Interviewer: What surface of the target does this binder cover?

Designer: The target is a DUF4164 domain-containing protein from Alphaproteobacteria. The binder lies along its helices, over a strip of leucines and isoleucines flanked by charged side chains. Nothing here has been made or assayed; structures and binding effects alike are predictions.

Interviewer: The target sequence is MAMTMNGTSLGELRNGAAPTEGTHDKLEQIRDLLYGEFKRDHDARLKAIEARLKDLEGDLHRKLDVIQARVEALASEGAAERRSSFDELSRSIFELGDRIRRISHD

The starting minibinder, 65 residues long, is ALRFLRRVLRTLQRILAAFQRKLARLEASGEPSPRQPRKIRQARAVIRQAQRIIRRVRRMIRQLS

Backbone model:
Amino acid sequence: MAMTMNGTSLGELRNGAAPTEGTHDKLEQIRDLLYGEFKRDHDARLKAIEARLKDLEGDLHRKLDVIQARVEALASEGAAERRSSFDELSRSIFELGDRIRRISHD
Amino acid sequence: ALRFLRRVLRTLQRILAAFQRKLARLEASGEPSPRQPRKIRQARAVIRQAQRIIRRVRRMIRQLS
Repeated sequence: MAMTMNGTSLGELRNGAAPTEGTHDKLEQIRDLLYGEFKRDHDARLKAIEARLKDLEGDLHRKLDVIQARVEALASEGAAERRSSFDELSRSIFELGDRIRRISHD
Repeated sequence: ALRFLRRVLRTLQRILAAFQRKLARLEASGEPSPRQPRKIRQARAVIRQAQRIIRRVRRMIRQLS
């Protein structure tokens, strides 16, 4: 299935029966209009995705900051075993947040 | 402490769902990009890490309830 090049490519349509110049110009005008609309829609979708990712990162960072502060407060109030469990949770949450941040900047 | 841990659990579940959707998009796209395999590995790593933390939080909730 190696139909990477085809005789149906608009860029390859240099047939022996030459189309009129008016028809060729209209096809290019239509192509340009469609391309502009596609490009604007594509760009808008990309911006929306980027905004959602930025919102997720901000929301995640703020939530993890609050969680870390509360875990620290609970650890200071708990027995030694409970403090150790909350310390491990805090470290695990920090590592997850850091991984997500790195992926976002990638 | 119990209400706080339940909130943490909900946040982790949202993260898990978001990255499961991202992984599904990456696997469905089939983009021939040199970055594609790395992005898939990164999403899977987040998913696994979130799942491990979810299990720990659920254990802590059981111990406190």

Where do they meet?

Designer: In the binder's first helix, F4, V8, I15 and F19 cover target V71, I67, L60 and I100, respectively. Its second helix runs along the target from D106 back to S85.

Interviewer: What does the binder substitution R38W do?

Designer: Predicted binding is about unchanged. Tryptophan trades a salt bridge with target D106 for simple contact, and binder Q42 loses its hydrogen bond there. New hydrogen bonds from binder R35 and Q42 may compensate. The start remains the running best.

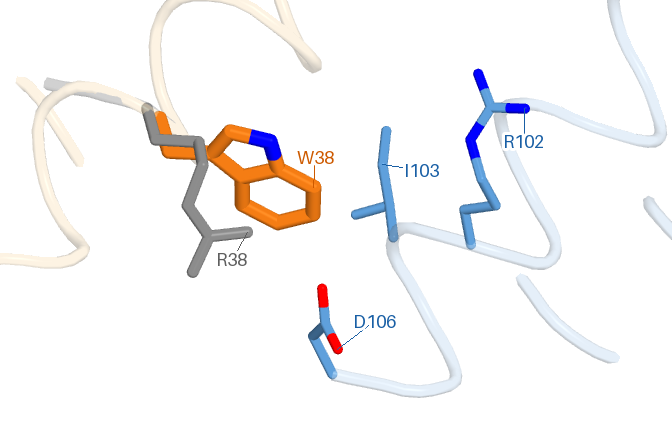
R38W near target R102, I103 and D106, with the old side chain gray, the new one orange and target residues blue. Dashes in these pictures mark polar contacts in a single prediction; the discussion ignores those that don't recur across predictions.

Interviewer: And Q36N+R56M?

Designer: This mutant is predicted to boost binding and becomes the running best. Binder loop position 36 makes no lasting contact either way. At 56, hydrogen bonds to target S92 and the E88 backbone give way to methionine lying against E88 and L89. That nonpolar contact may be the benefit, though neither substitution is tried alone.

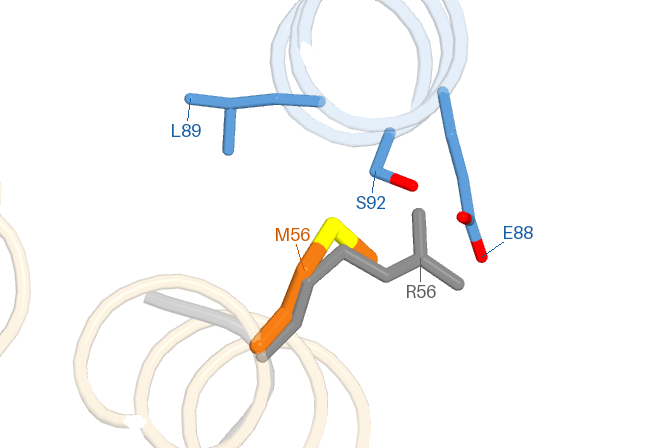
R56M with target E88, L89 and S92.

Interviewer: What about R38Q+A50L?

Designer: The modelled interface deteriorates sharply, leaving no reliable pose. Binder R38 gives up the charge that pairs with target D106, but R38W tolerates that. I suspect leucine crowds the spot where binder A50 grazes target L96.

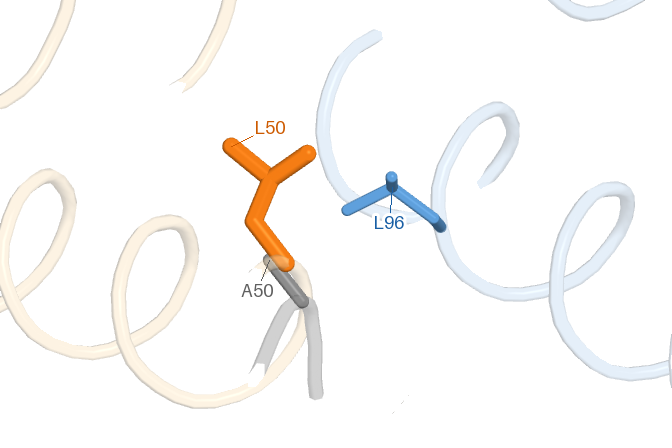
A50L beside target L96.

Interviewer: How does V8W+I53G fare?

Designer: It is predicted to diminish binding greatly, and the binder cannot be placed with confidence. Binder V8 normally meets target I67, and binder I53 meets target S92, I93 and L96. Tryptophan may be too bulky, while glycine removes a side chain and tends to loosen helices.

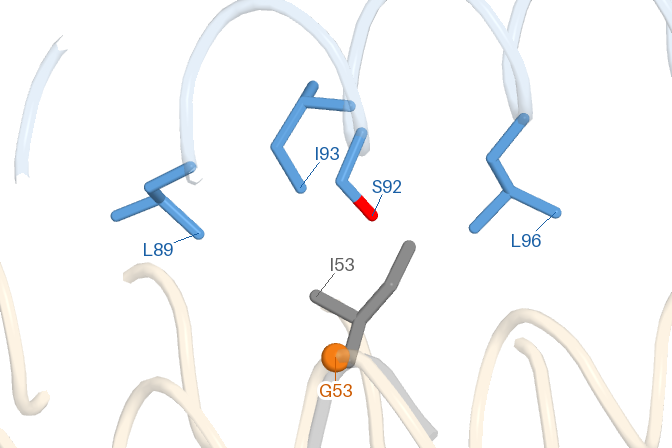
I53G with target L89, S92, I93 and L96.

Interviewer: What happens with A43V?

Designer: The modelled interface holds level, so it is not kept. Valine just reaches target I103, where alanine has no steady partner. Binder K39 gains a backbone hydrogen bond to that residue, and binder Q49 switches from target R99 to the S92 backbone.

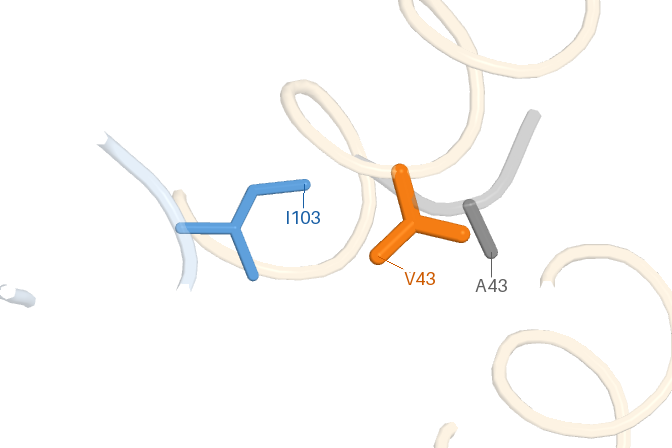
A43V beside target I103.

Interviewer: And A45P?

Designer: It is predicted to diminish binding, and the pose becomes uncertain. Binder A45 rests against target R99 from within the second helix. Proline lacks the backbone hydrogen a helix needs, so it probably distorts that stretch.

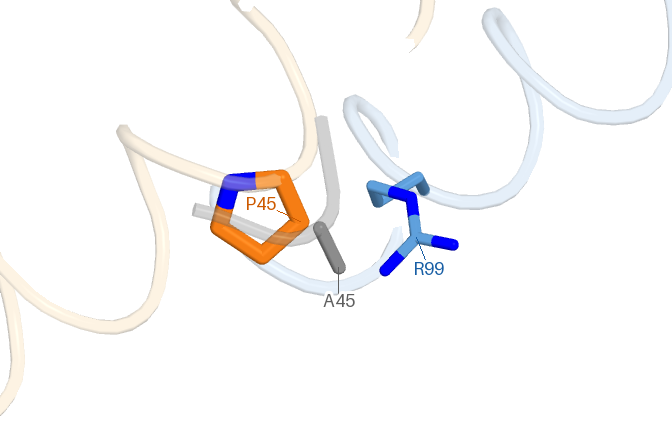
A45P beside target R99.

Interviewer: What comes of K22E+A43V+L64M?

Designer: The modelled interface improves greatly, making this the running best. Binder K22 pairs with target E57, whereas E22 forms a salt bridge with target R52 and touches L53. Binder V43 now meets L53 too, and M64 extends a faint contact with target R82 into packing against R82 and F86. Binder A18 and F19 pick up target L56, suggesting that the helices settle differently. A43V alone is neutral, but the credit cannot be divided further.

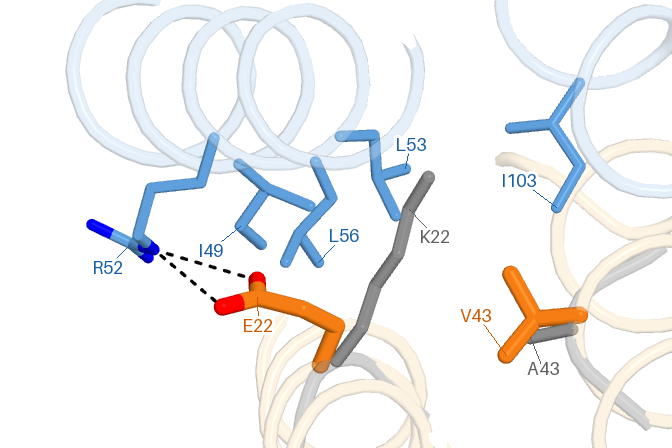
K22E and A43V with target I49, R52, L53, L56 and I103.

Interviewer: Then R7A+E22R+N36W?

Designer: Predicted binding is greatly diminished. Binder position 7 stays out of contact, and W36 gains packing with target L46, I49 and E50. However, R22 puts a positive charge beside target R52, and binder F19 loses target L53 and I103. Replacing attraction with repulsion is a plausible cause.

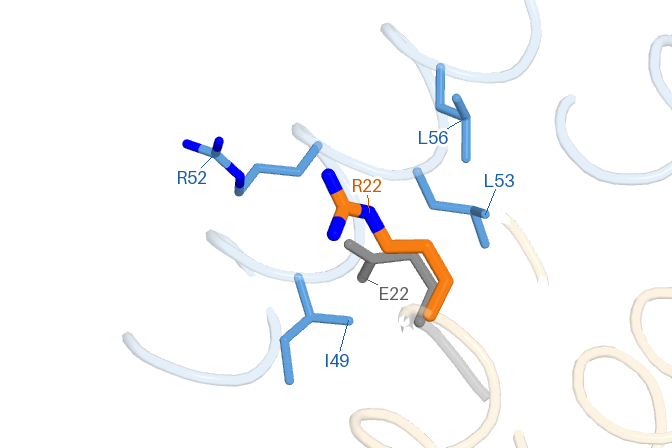
E22R with target I49, R52, L53 and L56.

Interviewer: What of F4M+L12N+N36S?

Designer: The modelled interface deteriorates badly. Binder F4 covers target R70, V71 and L74, but methionine leaves them for F86. Binder N12, like the leucine before it, only brushes target L96, and S36 loses a faint contact with target L46. Losing the aromatic ring may matter, as may putting polar asparagine among nonpolar neighbours.

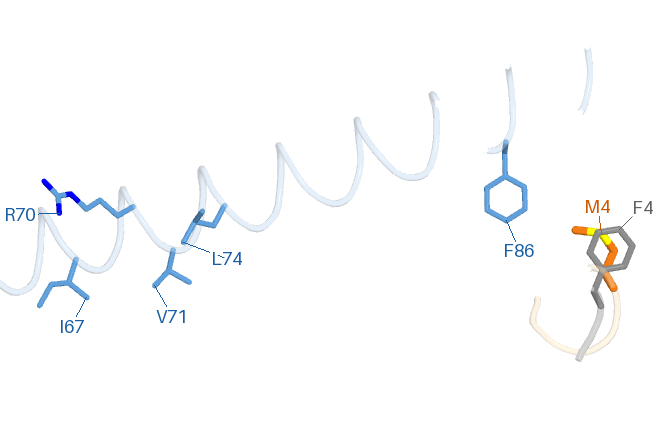
F4M with target I67, R70, V71, L74 and F86.

Interviewer: And L26N?

Designer: This substitution is predicted to diminish binding steeply. Binder L26 sits against target I49, which asparagine scarcely reaches. Binder R25 also loses I49, and F19 loses target L53, so the leucine seems to support a wider hydrophobic patch.

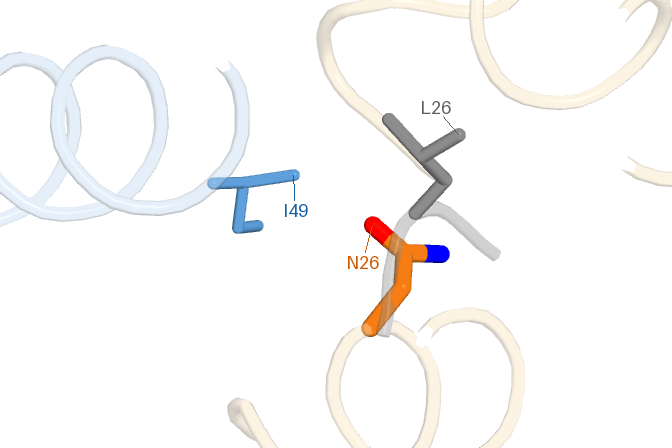
L26N beside target I49.

Interviewer: How about L5A+K39L+Q49Y?

Designer: The modelled interface deteriorates severely, with no dependable pose. In the running best, binder L5 skims target F86 and L89, K39 hydrogen-bonds to the target backbone at I103 and D106, and Q49 does so at S92. Leucine cannot make those side-chain bonds and tyrosine may not fit, but no single cause is isolated.

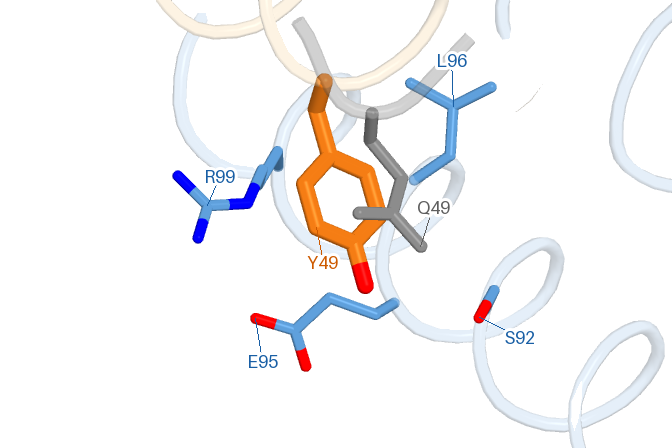
Q49Y with target S92, E95, L96 and R99.

Interviewer: What does T11V do?

Designer: It is predicted to diminish binding. Threonine and valine are similar in shape and both touch target I67, while binder Q49 even gains a hydrogen bond to target E95. The contacts do not explain this result.

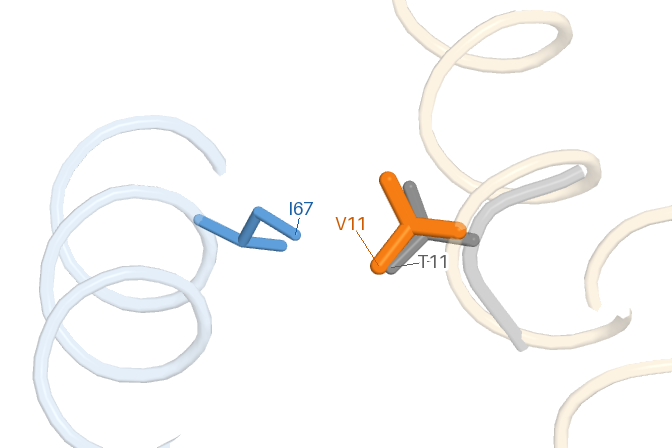
T11V beside target I67.

Interviewer: And I53T?

Designer: The modelled interface improves, and this mutant is now the running best. Threonine gives up isoleucine's contacts with target I93 and L96 but hydrogen-bonds to S92. Binder Q49 and M56 also gain contacts with that serine. A small polar side chain apparently suits this hydroxyl in an otherwise greasy stretch.

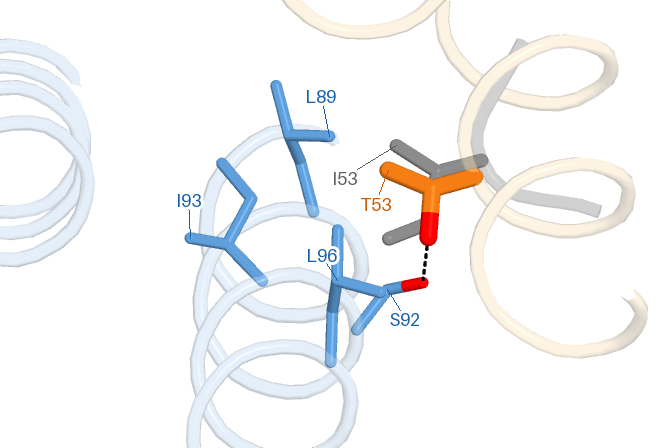
I53T with target L89, S92, I93 and L96.

Interviewer: What about R25E?

Designer: Predicted binding hardly moves, so binder R25 stays. Glutamate keeps the contact with target I49 and replaces a like-charge pairing with a salt bridge to target R52. Perhaps that adds little because binder E22 already engages the arginine.

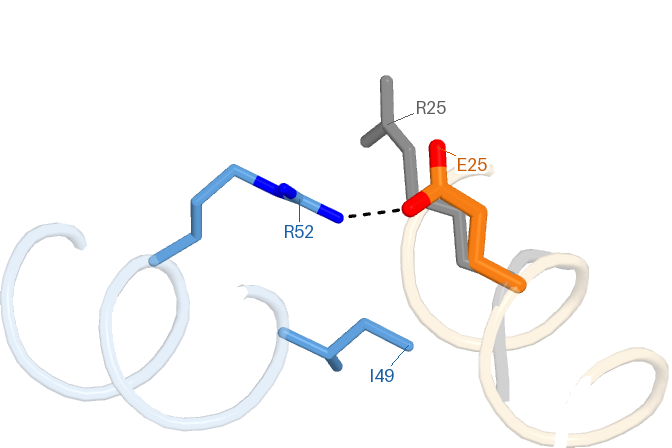
R25E with target I49 and R52.

Interviewer: How does V46T fare?

Designer: The modelled interface deteriorates markedly. Binder V46 nestles among target R99, I100 and I103, and threonine retains only I103. Binder Q42 also loses its hydrogen bond to the target R102 backbone. A hydroxyl probably suits these isoleucines poorly.

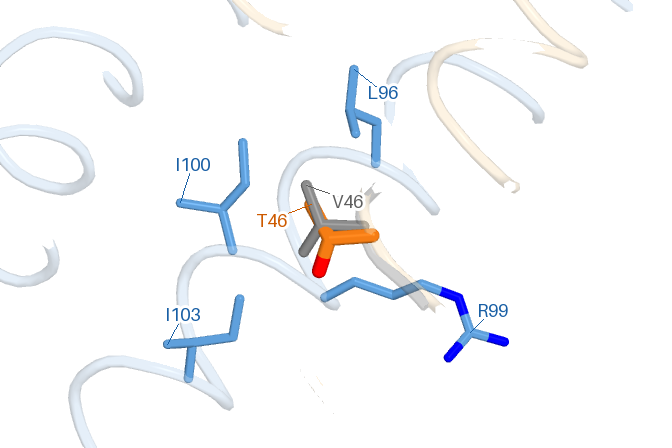
V46T with target L96, R99, I100 and I103.

Interviewer: And F4L?

Designer: It is predicted to diminish binding by a wide margin. Leucine still reaches target R70 and L74 but misses V71, and binder Q42 again loses target R102. As with the methionine mutant, a nonpolar chain seems a poor replacement for the broad ring.

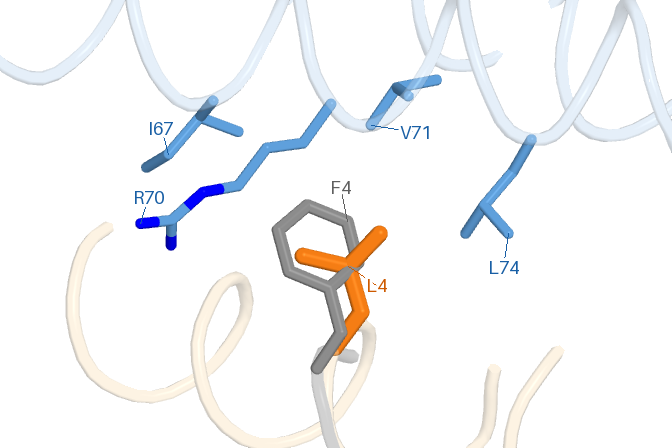
F4L with target I67, R70, V71 and L74.

Interviewer: What happens with R38H?

Designer: The modelled interface is essentially unchanged, and the running best stands. Binder R38 here merely leans on target D106, and histidine touches it more lightly. Together with R38W, this suggests a tolerant position.

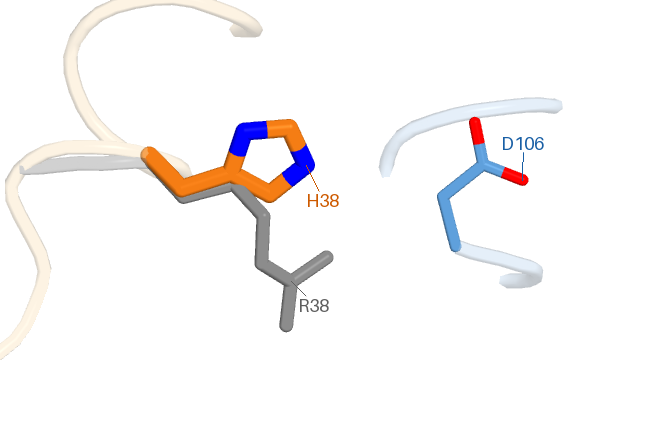
R38H beside target D106.

Interviewer: What about L5S+R38M+V43A?

Designer: Predicted binding is drastically diminished, and no trustworthy pose emerges. The substitutions affect binder contacts with target F86, D106 and L53, respectively. Since position 38 accepts other residues, shrinking the hydrophobic L5 and V43 is the likelier cause.

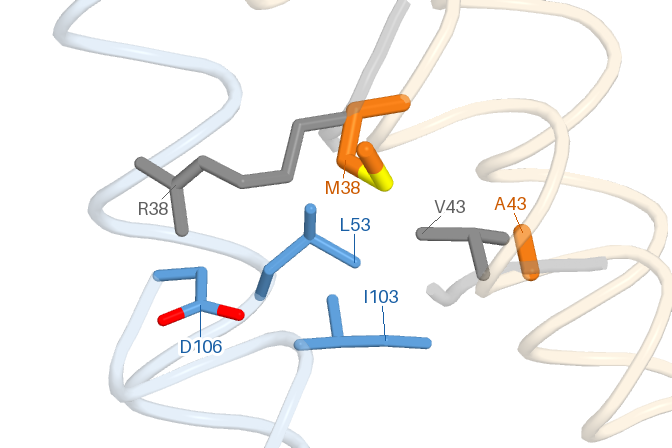
V43A and R38M with target L53, I103 and D106.

Interviewer: And E22Q+V46M+M64S?

Designer: The modelled interface deteriorates heavily. Binder Q22 loses the salt bridge to target R52, and S64 loses target R82 and F86. Binder M46 keeps valine's partners and adds target L96, but extra contact does not rescue the combination, and its own effect is unknown.

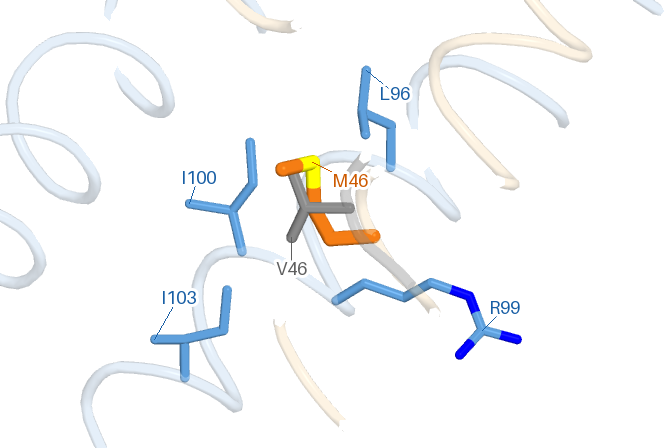
V46M with target L96, R99, I100 and I103.

Interviewer: Which design comes out best overall?

Designer: The one carrying K22E+Q36N+A43V+I53T+R56M+L64M. It has a confidently modelled interface and is predicted to bind far better than the start.

Its sequence is ALRFLRRVLRTLQRILAAFQRELARLEASGEPSPRNPRKIRQVRAVIRQAQRTIRMVRRMIRQMS

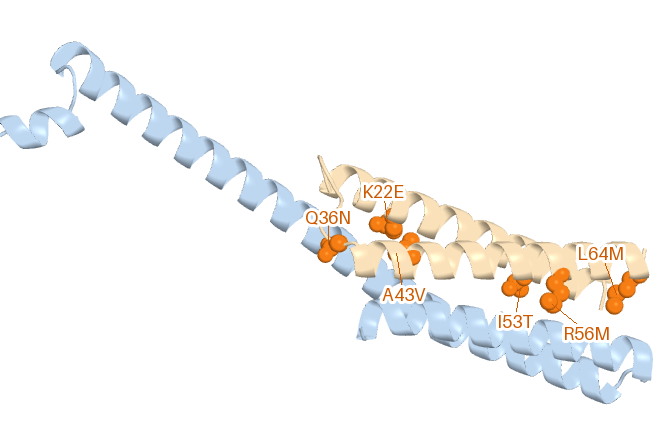
The final complex, with the target pale blue, the binder pale orange and side chains that differ from the start as orange spheres.

Interviewer: So what does this target want from a binder?

Designer: The predictions favor hydrophobic cover along both binder helices. Single substitutions make the clearest case for aromatic F4 against target V71, L26 against target I49, and nonpolar V46 against target I100 and I103. Binder F19 sits amid the target's leucines and isoleucines, though it is never varied. Combined substitutions support V43 near target L53, methionines at binder 56 and 64 near target L89 and F86, and acidic E22 facing target R52.

Polar side chains are favored where they have a partner, as binder T53 does in target S92, and threonine also beats valine at binder 11. Binder positions 25 and 38 allow some latitude. The predictions argue against proline within the second helix, polar residues at binder 26 or 46, and smaller replacements for F4. More tentatively, they discourage positive charge at binder 22 and extra bulk at 8 or 50.